The target is a ferritin-like diiron domain-containing protein from unclassified Candidatus Micrarchaeota.

Target sequence: MTRRKVIDLLNTALELEHSARIQYLSHAETLFGLDSEPIIVRLKEIAGDELKHEEMFREQIGALGGVPSMKLAPTLQADGIKKVLEVNLKGETDAIDFYRKILEEIRNSKDELKYEDLRLEHQVRHVIMDEMEHAQELKLLLG

Starting nanobody, numbered sequentially along the chain: QVQLQESGGGLVQAGGSLRLSCAASGNTRVLNAMGWYRQAPGKEREFVAAILARDRTYYADSVKGRFTISRDNAKNTVYLQMNSLKPEDTAVYYCASIVNGYWGQGTQVTVSS

The two are predicted to dock like this:
């Protein structure tokens, strides 16, 4: 039961990463004007980080015997630089909160994971650190 | 209110260097996303360089390797170091707050052949 619960949480995380990557890419293409270009480039770079997170979650789900989801979590539309930054900041902070719950479940499942928990916890911590960096950066850009 | 003031423009021979400064007054958080833009006579304004949070920098292809953007938070100032200047770099250079849309009045750079 606990292994399956971890797989389900990792699949929810994967769906969040799918939606984050797609949302960043979509939002980047909605921005116009010469002054938006540095923001557009940065959003696409962040989307690249989300793809790396997708790859990690997919690998771990498979290693635990699960089937990686092909679904998206909900996405939000945004219009203009400020709203794009605000929407994605909320997404980052929500993801951080959820991934911390995944860490707690990994810790609660260490007996059933039989040392696989060590690598999984390490990788989820790295994702959280990346998302915290994204959140801080989005806050700074918003001023 | 934020005000941006450019300085450091002037006349320079091709191959020379200039350093532009952009002093910000008011809310210092505008320094987290600052850019340099330029407009030659009869042309559209174009992107030159930007510095975002965490010192992330971006450059137009035409200036990569020759120009360097930097920031001094203690002086509330952003700089554009322009090396190996070409006549094509002749323009009015503007600094801007990218997210908030504030613009300076511009400083003229003229590169003679």

Every structure and binding effect described here is computed rather than measured.

Which binds more strongly, the starting nanobody, our reference, or a design with arginine in place of its Asn32?

Prediction: The reference, by far. In CDR1, Asn32 rests against target Leu140 and hydrogen-bonds to its backbone. The design has no reliable pose, perhaps because arginine is too long for this close contact.

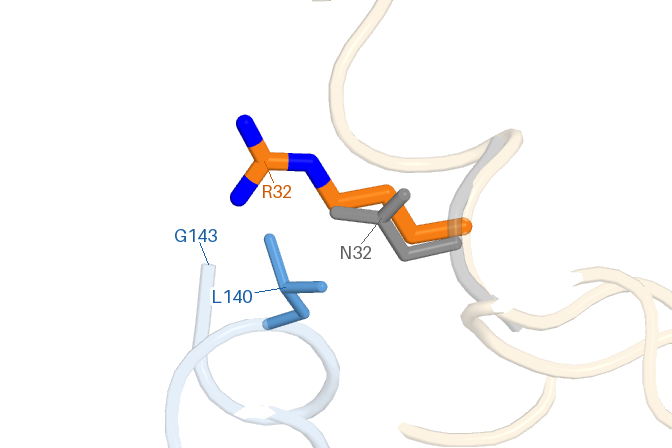
Arginine (orange) in place of Asn32 (gray), with target Leu140 and Gly143 (blue). Dashes in these pictures mark polar contacts in a single prediction; the discussion ignores those that don't recur across predictions.

With arginine in place of both Asn32 and Asn100, and glycine in place of Arg56, does the nanobody retain, exceed or fall short of reference binding?

Prediction: It falls far short. In the reference, CDR2's Arg56 forms salt bridges with target Glu133 and Glu137, and CDR3's Asn100 hydrogen-bonds to target Lys82. No dependable pose emerges, but Arg32 alone already has that effect, so the other replacements cannot be judged.

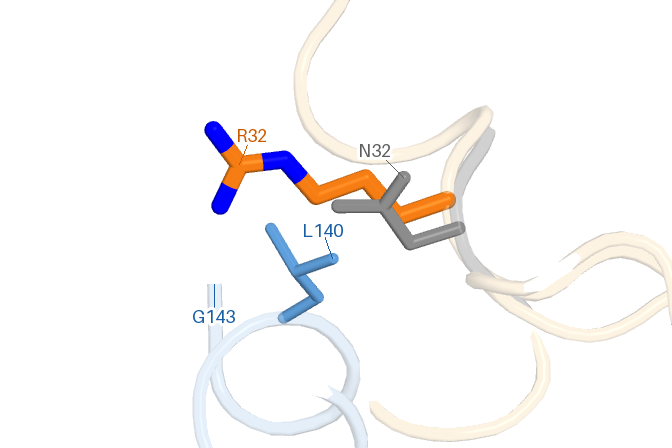
Arginine in place of Asn32, with target Leu140 and Gly143.

Say the binder carries histidine in place of Arg54, isoleucine in place of Arg56 and asparagine in place of Tyr58. Gain, loss or no real change?

Prediction: A large loss. In the reference's CDR2, Arg54 hydrogen-bonds to target Gln136, while Tyr58 lies against target Val41, Arg42 and Glu45, hydrogen-bonding to the last. The new pose is uncertain; removing two positive charges and an aromatic ring plausibly costs too much.

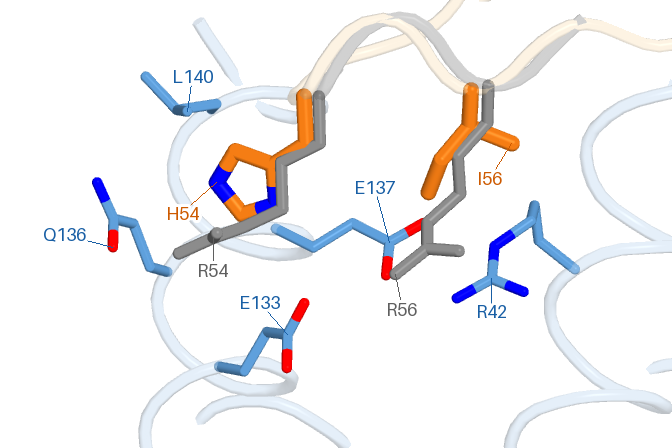
Histidine and isoleucine in place of Arg54 and Arg56, with target Glu133, Gln136 and Glu137.

Is a binder with tryptophan in place of Asn32, isoleucine in place of Tyr58 and glutamate in place of Ile98 a positive, negative or null change for affinity?

Prediction: Strongly negative, most likely. CDR3's Ile98 touches target Pro38 and Ile39, a nonpolar patch that probably disfavors charge. With no trustworthy pose, and two hydrogen-bonding residues also replaced, the cause stays unresolved.

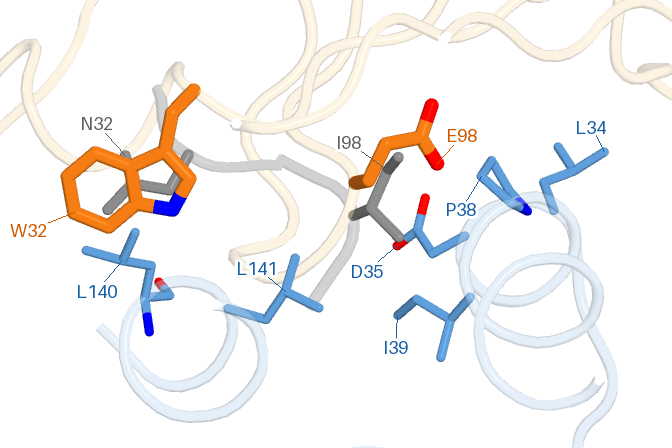
Glutamate and tryptophan in place of Ile98 and Asn32, with target Pro38, Ile39 and Leu140.

What's the likely effect of isoleucine in place of the binder's Arg29, phenylalanine in place of Tyr58 and leucine in place of Ile98?

Prediction: Likely a large loss in binding. CDR1's Arg29 meets target Gly143 in the reference, and phenylalanine lacks the hydroxyl Tyr58 offers target Glu45. Either could matter, but the design cannot be placed reliably.

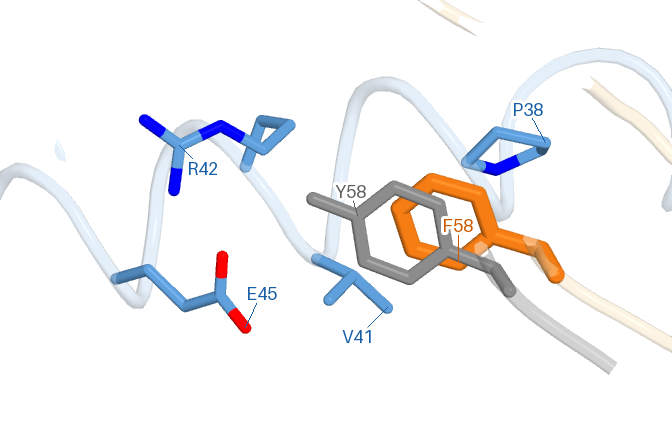
Phenylalanine in place of Tyr58, with target Val41, Arg42 and Glu45.

Does valine in place of the binder's Tyr58, alone, improve binding?

Prediction: No, it is a large regression. No convincing pose remains. Valine probably cannot span target Val41, Arg42 and Glu45 as the ring does, and its side chain cannot hydrogen-bond.

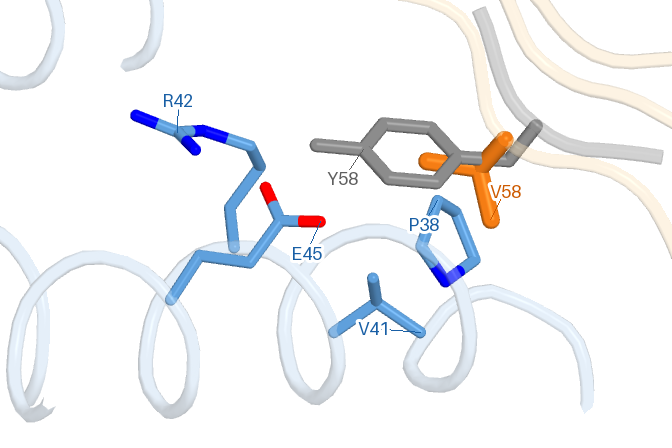
Valine in place of Tyr58, with target Val41, Arg42 and Glu45.

Which binds more strongly, the reference or a design with lysine in place of Arg54, methionine in place of Val99 and aspartate in place of Asn100?

Prediction: The design appears stronger and becomes the reference. Lys54 keeps the hydrogen bond to target Gln136 and leans on that residue instead of Glu133. Met99, like valine, touches target Ile81, Lys82 and Leu85. Asp100 loses the bond to target Lys82, and binder Leu52 leaves target Leu141. These contacts do not clearly explain the gain.

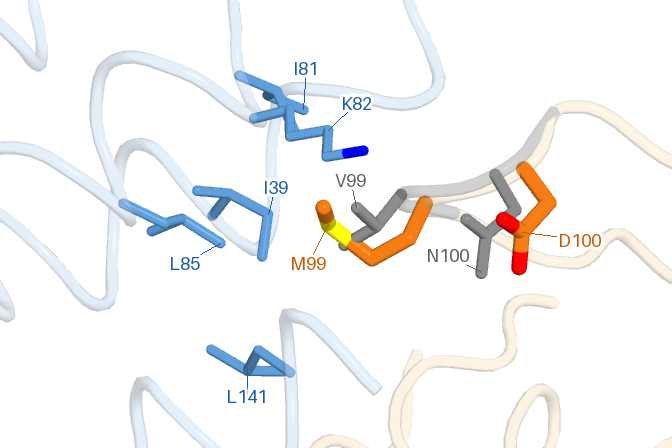
Methionine and aspartate in place of Val99 and Asn100, with target Ile81, Lys82 and Leu85.

Does a design with arginine in place of Lys54, glycine in place of Arg56 and leucine in place of Tyr58 retain, exceed or fall short of reference binding?

Prediction: It falls far short. The pose is unresolved, but glycine cannot keep Arg56's salt bridge to target Glu137, nor leucine Tyr58's hydrogen bond to target Glu45, which may explain the drop.

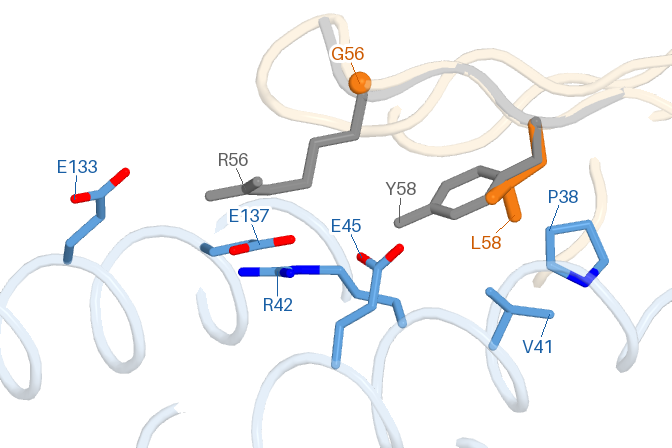
Leucine and glycine in place of Tyr58 and Arg56, overlaid on the reference pose, with target Arg42, Glu45 and Glu137.

Say the binder has isoleucine in place of Ala50, histidine in place of Lys54 and leucine in place of Met99. Gain, loss or no real change?

Prediction: A large loss. CDR2's small Ala50 sits against target Pro38, where isoleucine might crowd the interface. Without a dependable pose, the other two replacements remain equally possible causes.

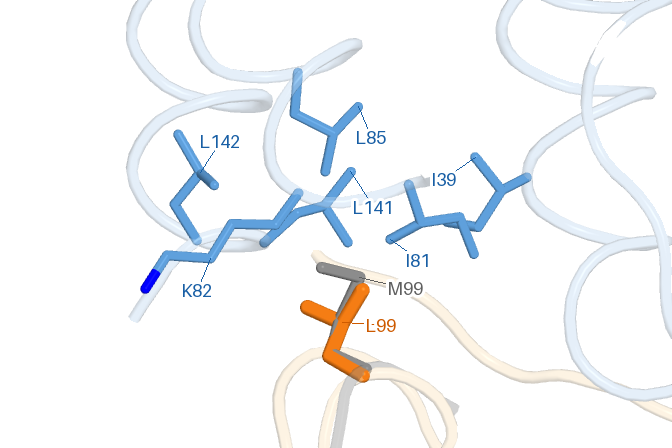
Leucine in place of Met99, overlaid on the reference pose, with target Ile81, Leu85 and Leu141.

Are serine in place of the binder's Thr28, valine in place of Ala53 and glutamate in place of Ser97 together positive, negative or null for affinity?

Prediction: Positive, most likely, and all three carry forward. CDR2's Val53 keeps alanine's contacts with target Leu140 and Leu141 and adds Glu137. Neither position 28 nor 97 steadily touches the target, before or after. Binder Arg29 and Asn32 lose their packing against target Gly143 and Leu140. Valine's extra nonpolar bulk may help, though no design isolates it.

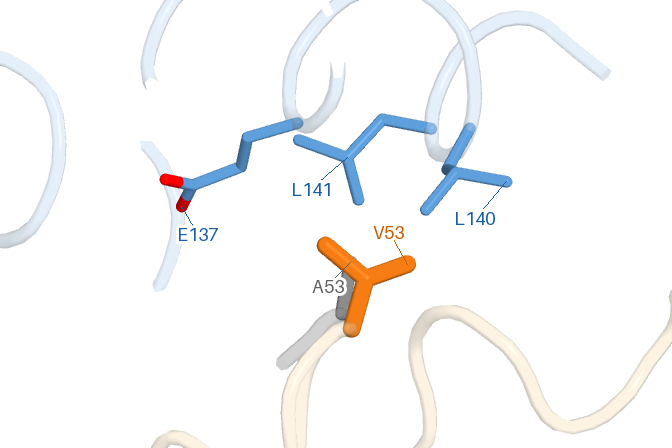
Valine in place of Ala53, with target Glu137, Leu140 and Leu141.

What's the likely effect of leucine in place of the binder's Ile98, alone?

Prediction: Likely a gain, making this the reference. Leucine keeps target Pro38 and trades Ile39 for Asp35. Binder Arg29 regains target Gly143, adding a hydrogen bond to its backbone, while framework Tyr37 and Phe47 lose contact with target Asp35 and Glu37, respectively. Branching farther from the backbone may seat CDR3 better. Leucine's earlier appearance in a losing design involved other replacements and another reference.

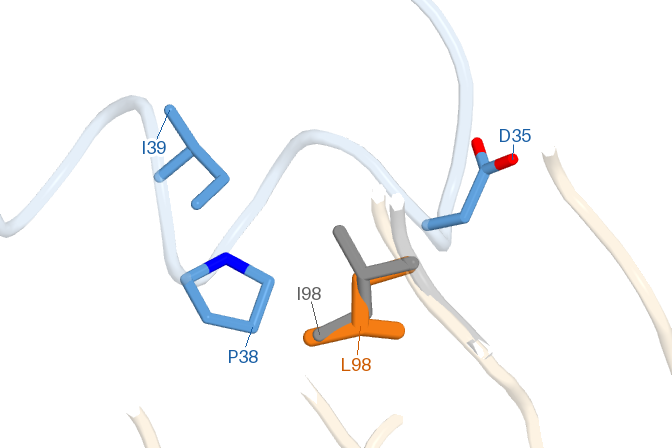
Leucine in place of Ile98, with target Asp35, Pro38 and Ile39.

Does a design with serine in place of Arg56, leucine in place of Asp100 and serine in place of Gly101 improve binding?

Prediction: No, it is a large regression, and the pose changes. Ser56 offers a hydrogen bond to target Glu133 where arginine bridges to both Glu133 and Glu137. Asp100 pairs with target Lys82 in the current reference, whereas Leu100 and Ser101 make no steady contact. Lost charge pairing is a plausible cause.

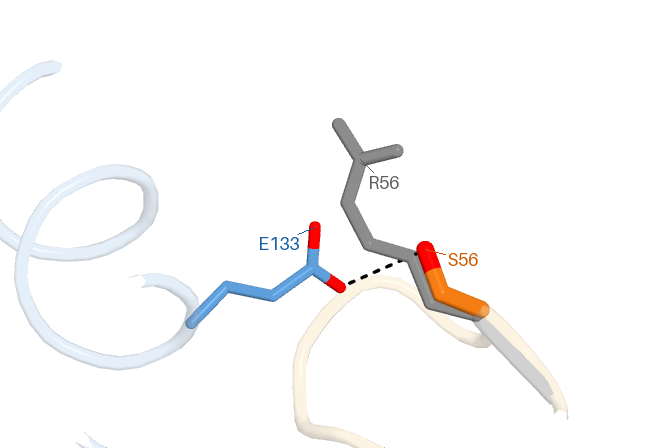
Serine in place of Arg56, with target Glu133 and the reference overlaid on the new pose.

Which binds more strongly, the reference or a design with arginine in place of Lys54, valine in place of Tyr58 and asparagine in place of Gly101?

Prediction: The reference, by far. Val58 reaches target Pro38 and Val41 but misses Arg42 and Glu45, and binder Arg56 loses its packing against target Glu137. Position 54 still bonds to target Gln136, and 101 still grazes target Asp35. Valine is the likeliest cause, given its earlier result alone.

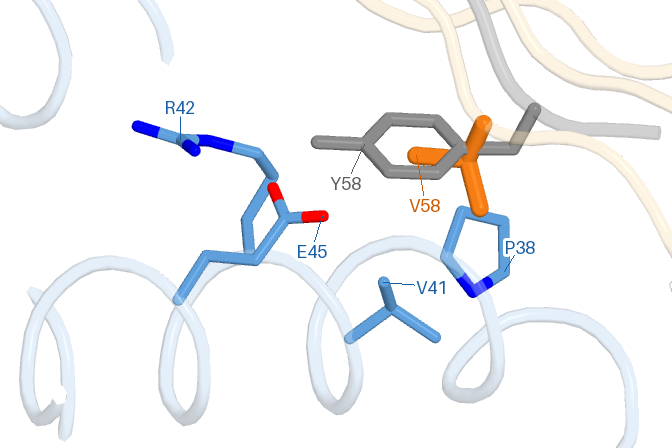
Valine in place of Tyr58, with target Pro38, Val41, Arg42 and Glu45.

With tyrosine in place of Arg56, valine in place of Leu98 and isoleucine in place of Gly101, does the nanobody retain, exceed or fall short of reference binding?

Prediction: It falls far short. Tyrosine lacks the charge to pair with target Glu133 and Glu137, and valine may reach target Asp35 and Pro38 poorly. No reliable pose confirms either explanation.

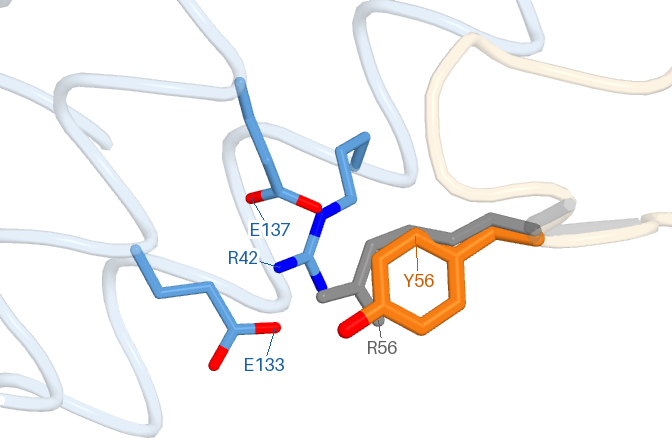
Tyrosine in place of Arg56, overlaid on the reference pose, with target Arg42, Glu133 and Glu137.

Say the binder takes valine in place of Leu52, glutamate in place of Arg56 and serine in place of Tyr58. Gain, loss or no real change?

Prediction: A large loss, with the pose uncertain. Glutamate might relieve Arg56's repulsion from nearby target Arg42, but would face two target glutamates. Shortening Leu52, which covers target Pro38, Ile39 and Arg42, and removing Tyr58's ring probably sacrifice packing too.

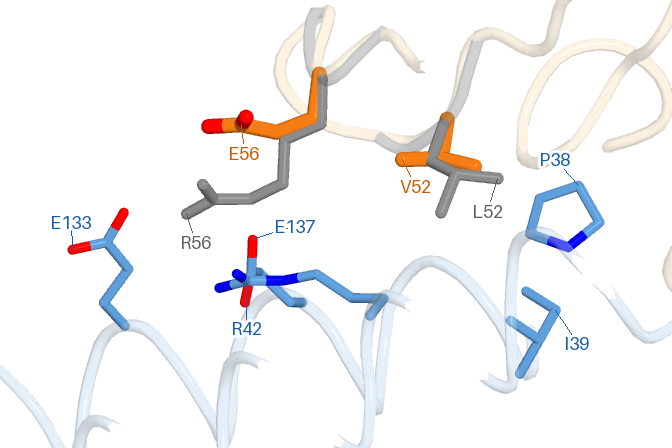
Glutamate and valine in place of Arg56 and Leu52, overlaid on the reference pose, with target Pro38, Arg42, Glu133 and Glu137.

Are arginine in place of the binder's Lys54, isoleucine in place of Leu98 and valine in place of Met99 together positive, negative or null for affinity?

Prediction: Negative, most likely, though less severely than the other losses. Arg54 gains a salt bridge to target Glu133, but Val99 misses target Leu141, which Met99 now reaches, and Ile98 trades target Asp35 for Ile39. Framework Tyr37 shifts from target Leu34 to Asp35, and framework Arg45 also leaves Leu34. Altered packing may outweigh the added bridge.

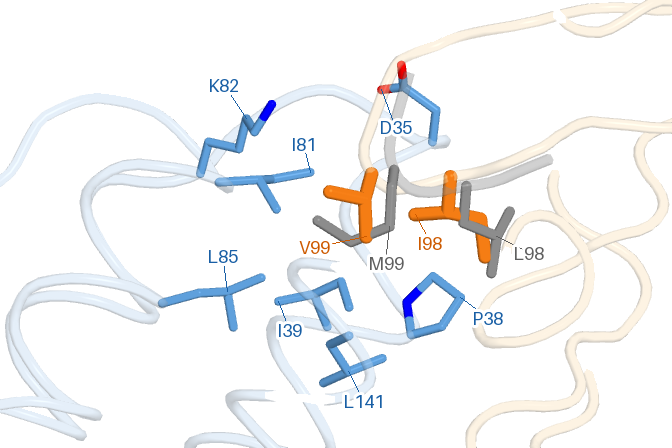
Valine and isoleucine in place of Met99 and Leu98, with target Asp35, Pro38, Ile39 and Leu141.

The best design carries Ser28, Val53, Lys54, Glu97, Leu98, Met99 and Asp100. It has a confidently modelled interface and is predicted to bind far better than the start.

Final sequence: QVQLQESGGGLVQAGGSLRLSCAASGNSRVLNAMGWYRQAPGKEREFVAAILVKDRTYYADSVKGRFTISRDNAKNTVYLQMNSLKPEDTAVYYCAELMDGYWGQGTQVTVSS

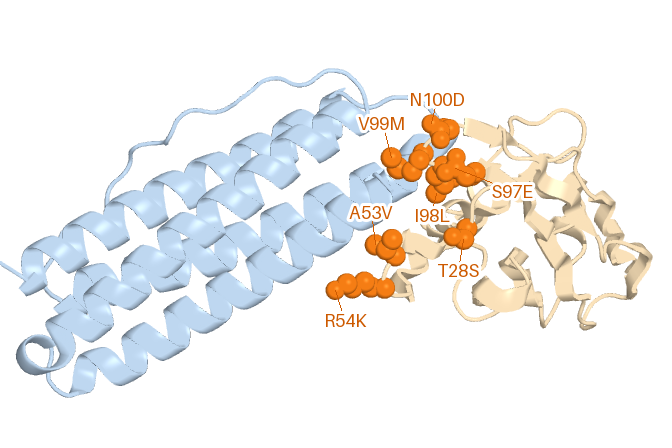
The final complex, with the target pale blue, the binder pale orange and side chains differing from the start as orange spheres.

The predictions favor a binder that combines nonpolar packing on the target's helices with matched polar partners. In CDR2, that means tyrosine at 58 for target Val41, Arg42 and Glu45, and arginine at 56 for target Glu133 and Glu137. Every design replacing either fares far worse, although Arg56 is never replaced alone. Leucine is preferred to isoleucine at 98, beside target Pro38.

Supported only in combination are small Ala50 and nonpolar Leu52 over target Pro38, Val53 and Met99 against the target's leucines, Lys54 at target Gln136, and Asp100 opposite target Lys82. The predictions argue against arginine in place of Asn32, shrinking Tyr58, or removing the positive charge at 56.